# Reading the interface between a minibinder and a SnoaL-like protein

The target is a bacterial SnoaL-like domain-containing protein: MTLHLPEPVTAYFQADKADSETVARCFTDDAVVKDEGHAYHGRVAIKKWKEETSAKYVYTCEPLKCESQDGKVVVTCRLDGNFPGSPADLRFFFELTGEQIASLEIIP

The starting design is an 85-residue minibinder: MSRAEMLALLERRAEEALAKLDSGEAEEYQYRFYDWVAGVKGDDPLAMFMGILAAQLEMMRGDREALREKLRNFLKWVRRERAAQ

Here is the predicted structure of the unmutated complex.
């Protein structure tokens, strides 16, 4: 079974395997990441968000399902690693602008 | 509370929740455990993942087998963390 993802979304998951700077560059200059009640505005904050998460926990992130909802791309991802509650399936809500991500919200 | 004390509390509460899962008190123990998980605070990534765990446990209300699996996995994580200290 082959999962089709829009190019900016594929780039995000590839960048996530690389480093926080590459992840930040997937976003527009004024993008917002919302993750469990916290919002990170702009590329500098988004880079720090990824650095903090990656510094403590090692995990893989596997896209399982992709669907469209109200103009957003919704990807269900399985995170598996050394964090409490692993494995966990999370929904990634992407808003895309051209080749970049304008917003990302991650919720269970 | 220290990290060690927090982990010990979480282990004990998860064991209680798992042991009571098939009893008439199962729902009460689920809510108590969810409250403690949701109450973990801080600026570090642990608080973030505990929030995600609490949300997942809430979504699994009434699904005893899903809850059992999640609690067993959480206990495995806590015990691993405590052994590493």
């Amino acid at each position: 079974m082959t999962l089709h993802l829009p190019e900016p979304v594929t780039a995000y998951f590839q960048a996530d395997k690389a480093d926080s700077e590459t992840v930040a560059r997937c976003f527009t200059d004024d993008a917002v990441v919302k993750d469990e009640g916290h919002a990170y505005h702009g590329r500098v904050a988004i880079k720090k968000w990824k650095e903090e998460t990656s510094a403590k926990y090692v995990y893989t992130c596997e896209p399982l399902k992709c669907e469209s909802q109200d103009g957003k791309v919704v990807v269900t991802c399985r995170l598996d690693g050394n964090f409490p509650g692993s494995p966990a399936d999370l929904r990634f809500f992407f808003e895309l602008t051209g080749e970049q991500i304008a917003s990302l919200e991650i919720i269970p | 509370m220290s990290r060690a004390e927090m982990l010990a509390l979480l282990e004990r509460r998860a064991e209680e929740a798992l042991a009571k899962l098939d009893s008439g008190e199962a729902e009460e123990y689920q809510y108590r455990f969810y409250d403690w998980v949701a109450g973990v605070k801080g600026d570090d990534p642990l608080a973030m993942f505990m929030g995600i765990l609490a949300a997942q446990l809430e979504m699994m209300r009434g699904d005893r087998e899903a809850l059992r699996e999640k609690l067993r996995n959480f206990l495995k994580w806590v015990r691993r963390e405590r052994a590493a200290q």

The site centres on a target loop running from Asn82 to Pro87. To one side lie the target's Thr53, Tyr57 and Tyr59, with the charged Asp35, Glu36, Glu52 and Lys56. The target's Ala88, Asp89, Leu90, Ile106 and Pro108 complete the surface, which the binder meets with helices 3 and 4.

Nothing here is measured in a laboratory: the structures are computed, and each effect is judged from the predicted interface. Each candidate makes one change to the incumbent, the best design so far, and is compared with it.

## Around the target's Asn82 to Pro87 loop

What does W77V do in helix 4 of the binder?

Result: Predicted binding is reduced. The binder's Trp77 lies against the target's Phe83 and Pro84 and forms a hydrogen bond to the backbone of Asn82. Valine is much shorter and has no side-chain donor, so it probably does neither job. The model cannot place this candidate with confidence.

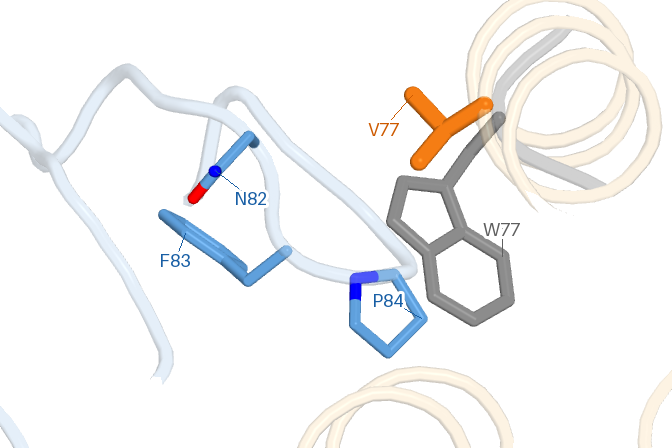
W77V laid onto the incumbent's pose, with the old side chain gray, the new one orange and the target's Asn82, Phe83 and Pro84 blue. Throughout, dashed lines are the polar contacts of just the one model drawn; some don't hold up in repeat predictions, and the text doesn't count them.

How does F49E, in helix 3, fare?

Result: The change reduces predicted binding. The binder's Phe49 nestles among the target's Thr53, Tyr57, Phe83 and Pro84, whereas glutamate yields no reliable complex. Burying a charge among these largely nonpolar groups is likely to be costly.

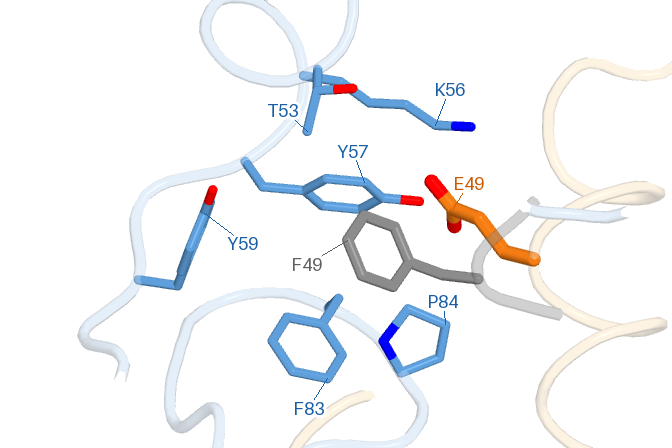
F49E among the target's Thr53, Tyr57, Tyr59, Phe83 and Pro84.

What about M50H, one position along?

Result: Predicted binding is essentially unchanged, so the starting design remains the incumbent. The binder's Met50 rests on the target's Pro84, while histidine only grazes the target's Glu36. Other contacts shift both ways: for example, the binder's Gln56 gains a hydrogen bond to the backbone of target Gly85, and the binder's Ile52 leaves target Glu36. The gains and losses may cancel.

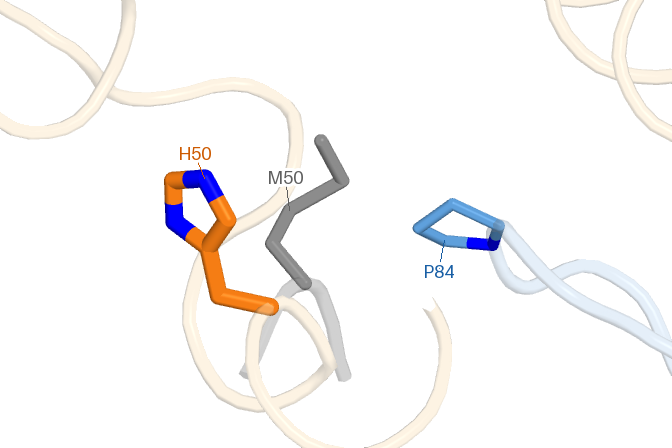
M50H beside the target's Pro84.

What happens with a positive charge at position 49, in F49K?

Result: Predicted binding is reduced. The contacts of Phe49 with the target's Tyr57, Phe83 and their neighbours give way to an uncertain arrangement. Since both charges do poorly, losing the nonpolar ring probably matters more than the sign of the charge.

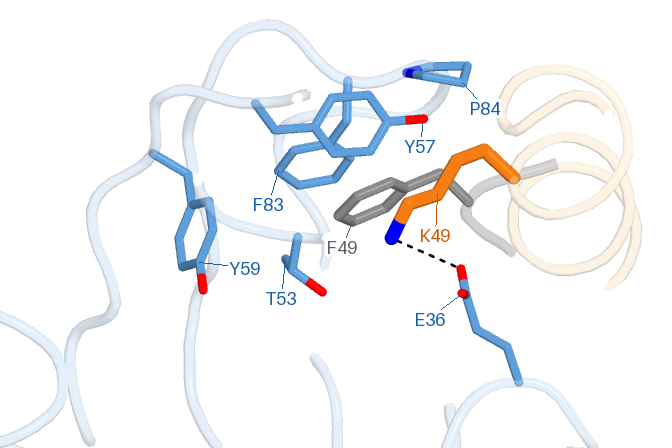
F49K with the target's Glu36, Thr53, Tyr57, Tyr59, Phe83 and Pro84.

How does K70T in helix 4 compare?

Result: This candidate has reduced predicted binding. The binder's Lys70 lies against the target's Gly85 and forms hydrogen bonds to the backbone of both Gly85 and Pro87. Threonine can also donate a hydrogen bond but is probably too short to reach, and no dependable complex emerges.

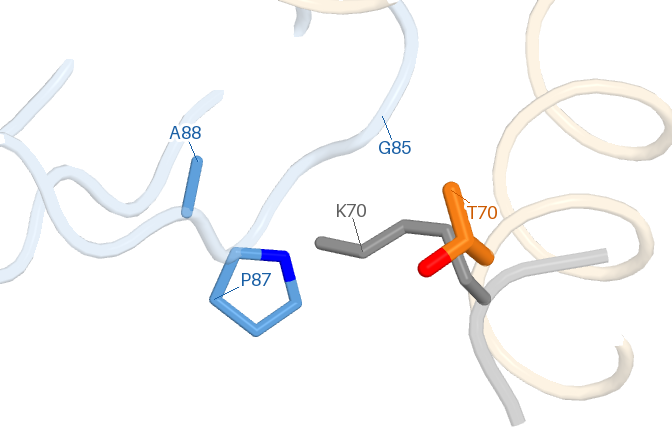
K70T near the target's Gly85, Pro87 and Ala88.

What follows from W77F, which swaps one aromatic side chain for another?

Result: Predicted binding is reduced, and the binder's placement becomes doubtful. Phenylalanine could in principle still meet the target's Phe83 and Pro84, but it lacks the ring NH that tryptophan offers to target Asn82. Together with W77V, this suggests a need for tryptophan's size, its hydrogen bond or both.

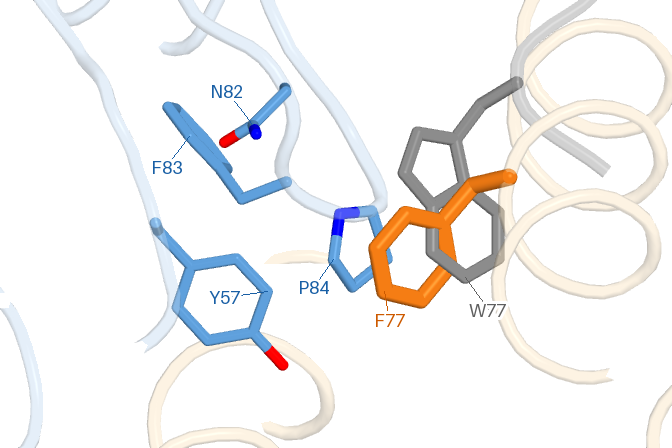
W77F with the target's Tyr57, Asn82, Phe83 and Pro84.

## Along helix 3 and across to helix 4

What is the effect of M59E, late in helix 3?

Result: It reduces predicted binding. The binder's Met59 only brushes the target's Pro108, and the glutamate candidate has no trustworthy modelled interface. So light a contact does not explain the outcome well, although a charge may be unwelcome beside the nonpolar proline ring.

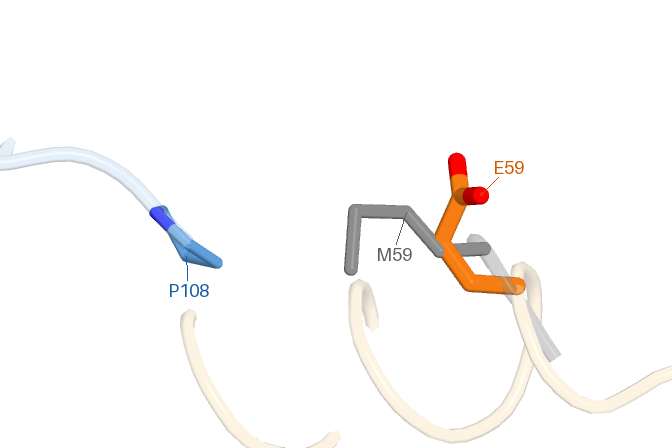
M59E beside the target's Pro108.

What does A55S do, one turn earlier?

Result: Predicted binding is about the same. The binder's serine sits against the target's Pro108 just as alanine does. Both are small, and the added hydroxyl seems to bring neither a clash nor a useful bond. The change is not kept.

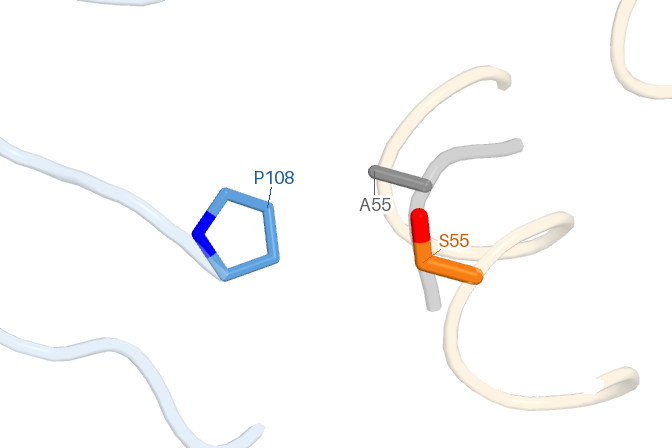
A55S next to the target's Pro108.

How does G51W, from the smallest residue to the largest, affect helix 3's fit?

Result: It leaves predicted binding effectively unchanged. The binder's Gly51 hardly reaches the target's Glu36, and tryptophan finds no lasting partner, perhaps because it points away. The binder's Gln56 gains contact with target Pro108 and a hydrogen bond to the backbone of target Asp89, without evident benefit. The incumbent stays.

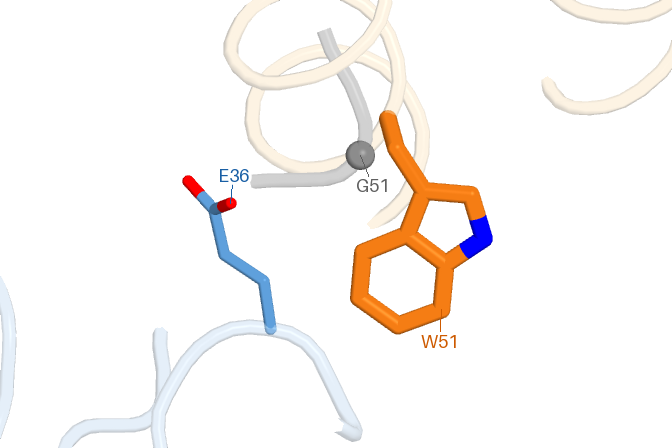
G51W near the target's Glu36.

What comes of K70F in helix 4?

Result: Predicted binding is reduced. A phenyl ring cannot replace lysine's hydrogen bonds to the target's Gly85 and Pro87, and the model is unsure where this candidate sits. With threonine also falling short, the position appears to need both reach and a hydrogen-bond donor.

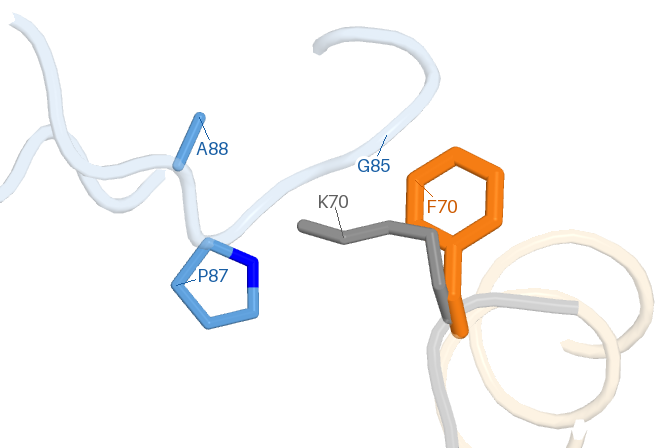
K70F laid onto the incumbent's pose, with the target's Gly85, Pro87 and Ala88.

How does P45N fare at the start of helix 3?

Result: There is no clear difference in predicted binding. The binder's Pro45 leans on the target's Thr53, Lys56 and Tyr57. Asparagine keeps the Tyr57 contact and forms a hydrogen bond to the backbone of target Glu52. The binder's Asp43 also pairs with target Lys56, and its Gln56 bonds to the backbone of target Asp89. This looks like an even trade of packing for polar contacts, and Pro45 stays.

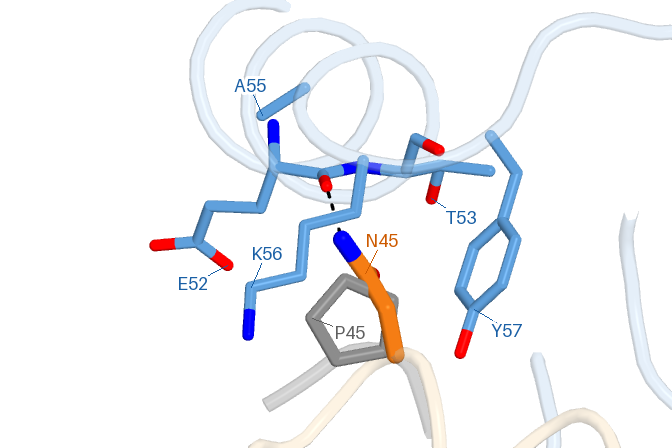
P45N with the target's Glu52, Thr53, Lys56 and Tyr57.

What about N73T, in helix 4?

Result: The change reduces predicted binding. The binder's Asn73 has only glancing contact with the target's Ser86 and Pro87, and threonine gives no convincing complex. The contacts leave the cause open, though threonine's branched side chain often suits a helix poorly.

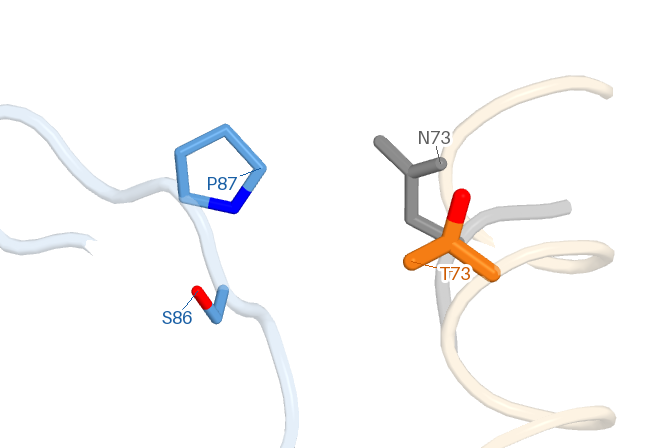
N73T beside the target's Ser86 and Pro87.

What happens with the nonpolar swap F49M?

Result: Predicted binding is reduced, and the docking is uncertain. Methionine is hydrophobic but flexible, with no flat face for the target's Tyr57, Phe83 and Pro84. Alongside glutamate and lysine, it suggests that this pocket favors the shape of phenylalanine as well as its nonpolar character.

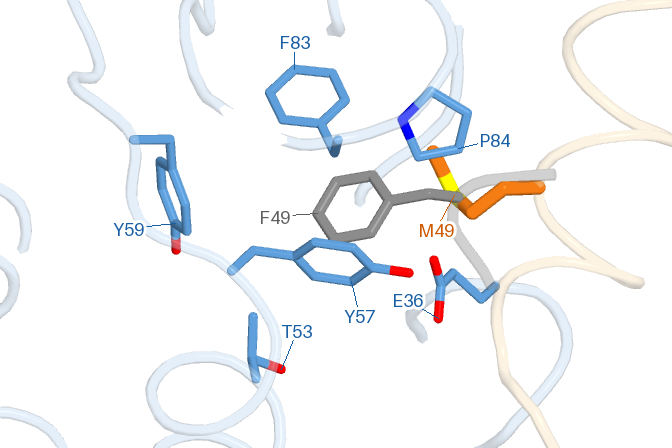
F49M among the target's Thr53, Tyr57, Tyr59, Phe83 and Pro84.

How does Q56F in helix 3 compare?

Result: This candidate shows reduced predicted binding. The binder's Gln56 lies against the target's Ala88 and, in some earlier candidates, bonds to nearby target backbone. Phenylalanine is bulkier and cannot make such bonds. Either difference could matter, but the modelled complex is too unsure to tell.

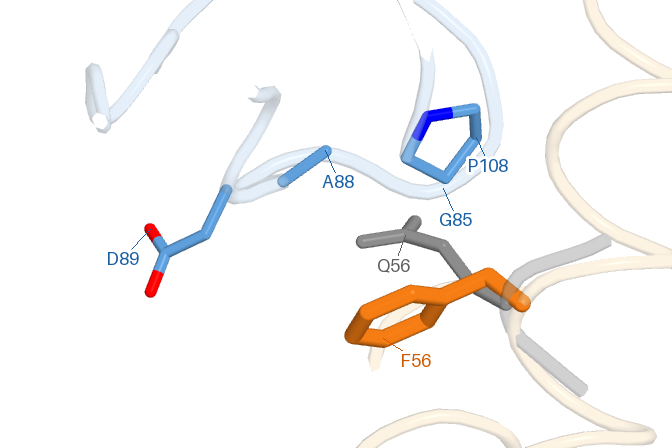
Q56F laid onto the incumbent's pose, with the target's Gly85, Ala88, Asp89 and Pro108.

## The flanks of the site and the binder's outer helices

What does M48R do in helix 3?

Result: Predicted binding is greatly improved, and this candidate becomes the incumbent. The binder's Met48 rests on the target's Glu36. Arginine keeps that contact, reaches target Thr53 and forms a salt bridge with target Asp35. Its long, positively charged side chain plausibly suits this acidic patch.

The binder also gains a salt bridge from Asp43 to target Lys56 and a hydrogen bond from Gln56 to the backbone of target Asp89. Both appear with P45N too, without a net gain, which points to arginine's own contacts as the likelier cause.

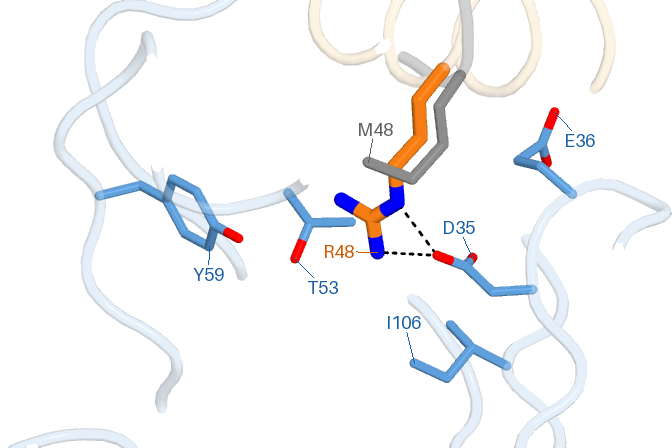
M48R with the target's Asp35, Glu36, Thr53, Tyr59 and Ile106.

With Arg48 in place, what is the effect of R3M in helix 1?

Result: The change improves predicted binding and is carried forward. The binder's Arg3 sits near the target's Lys56, bringing two positive charges together. Methionine is neutral and makes no consistent contact with the target, so the gain probably comes from removing a repulsion.

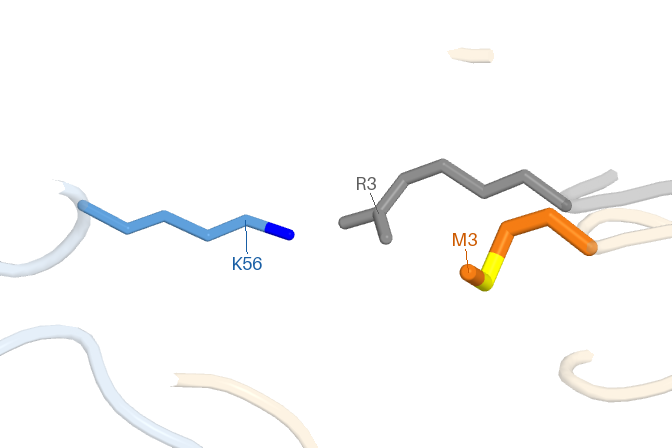
R3M near the target's Lys56.

What happens when W36A, in helix 2, joins those two changes?

Result: Predicted binding is improved, giving a new incumbent. Neither tryptophan nor alanine at this binder position keeps in contact with the target. Elsewhere, the binder's Gln56 settles against target Ala88 and its Asp44 is no longer close to the like-charged target Glu52, while its Asp43 loses the salt bridge to target Lys56. A small shift in how the binder sits may be responsible, but these mixed contacts do not settle the cause.

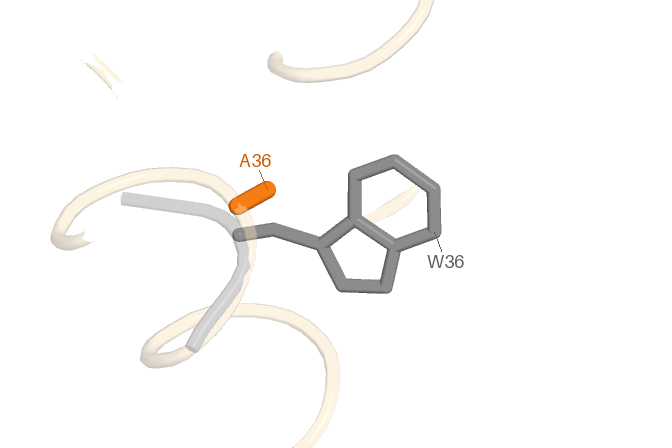
W36A, with no target residue close enough to be drawn.

How does Q56M in helix 3 fare on this incumbent?

Result: Predicted binding is sharply reduced, so glutamine stays. Here the binder's Gln56 both touches the target's Ala88 and forms a hydrogen bond to the backbone of Asp89. Methionine is similar in length but lacks the amide, and the model finds no secure placement for the candidate. As both nonpolar replacements fare poorly, the polar tip is probably what matters.

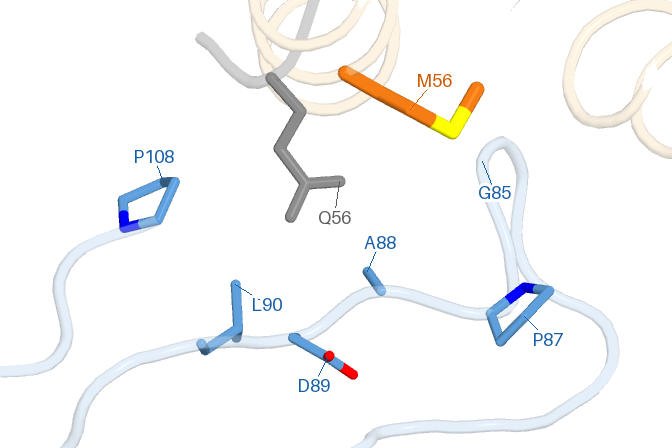
Q56M laid onto the incumbent's pose, with the target's Gly85, Pro87, Ala88, Asp89, Leu90 and Pro108.

## The whole interface

The best design carries M48R, R3M and W36A. Its predicted binding is greatly improved over the start, and its interface is modelled with confidence.

Its sequence is: MSMAEMLALLERRAEEALAKLDSGEAEEYQYRFYDAVAGVKGDDPLARFMGILAAQLEMMRGDREALREKLRNFLKWVRRERAAQ

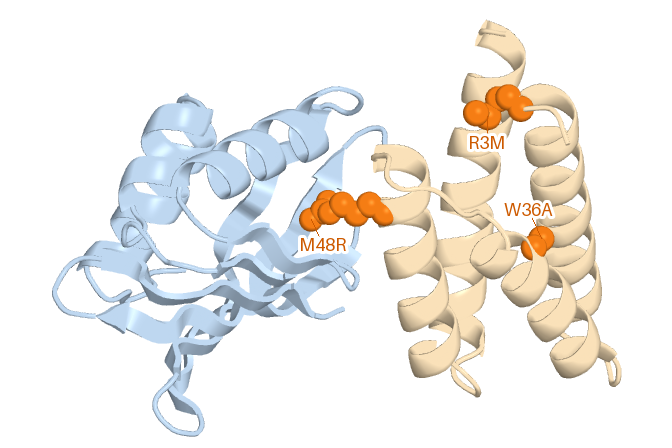
The final complex, with the target pale blue, the binder pale orange and the side chains that differ from the start as orange spheres.

What does this target want from a binder?

The predictions favor a grip on the target's Asn82 to Pro87 loop that combines aromatic packing with hydrogen bonds to the backbone. On the binder, that means phenylalanine at 49 for the pocket beside target Phe83 and Pro84, tryptophan at 77 to pack and donate a hydrogen bond, and a long donor such as lysine at 70. On the flanks, they favor glutamine at binder position 56 for the backbone of target Asp89, and arginine at 48 for target Asp35.

The binder's Leu46, Ile52, Leu53 and Phe74 add nonpolar contacts, though no candidate tests them. Its Met59 and Asn73 are preferred to the one alternative tried at each, while positions 45, 50, 51 and 55 each tolerate the change tried. Away from direct contact, the predictions favor neutral methionine at 3 and alanine over tryptophan at 36.

They argue against giving up the ring at binder position 49, shrinking Trp77, shortening Lys70, making positions 56 or 70 nonpolar, and leaving a positive charge near the target's Lys56.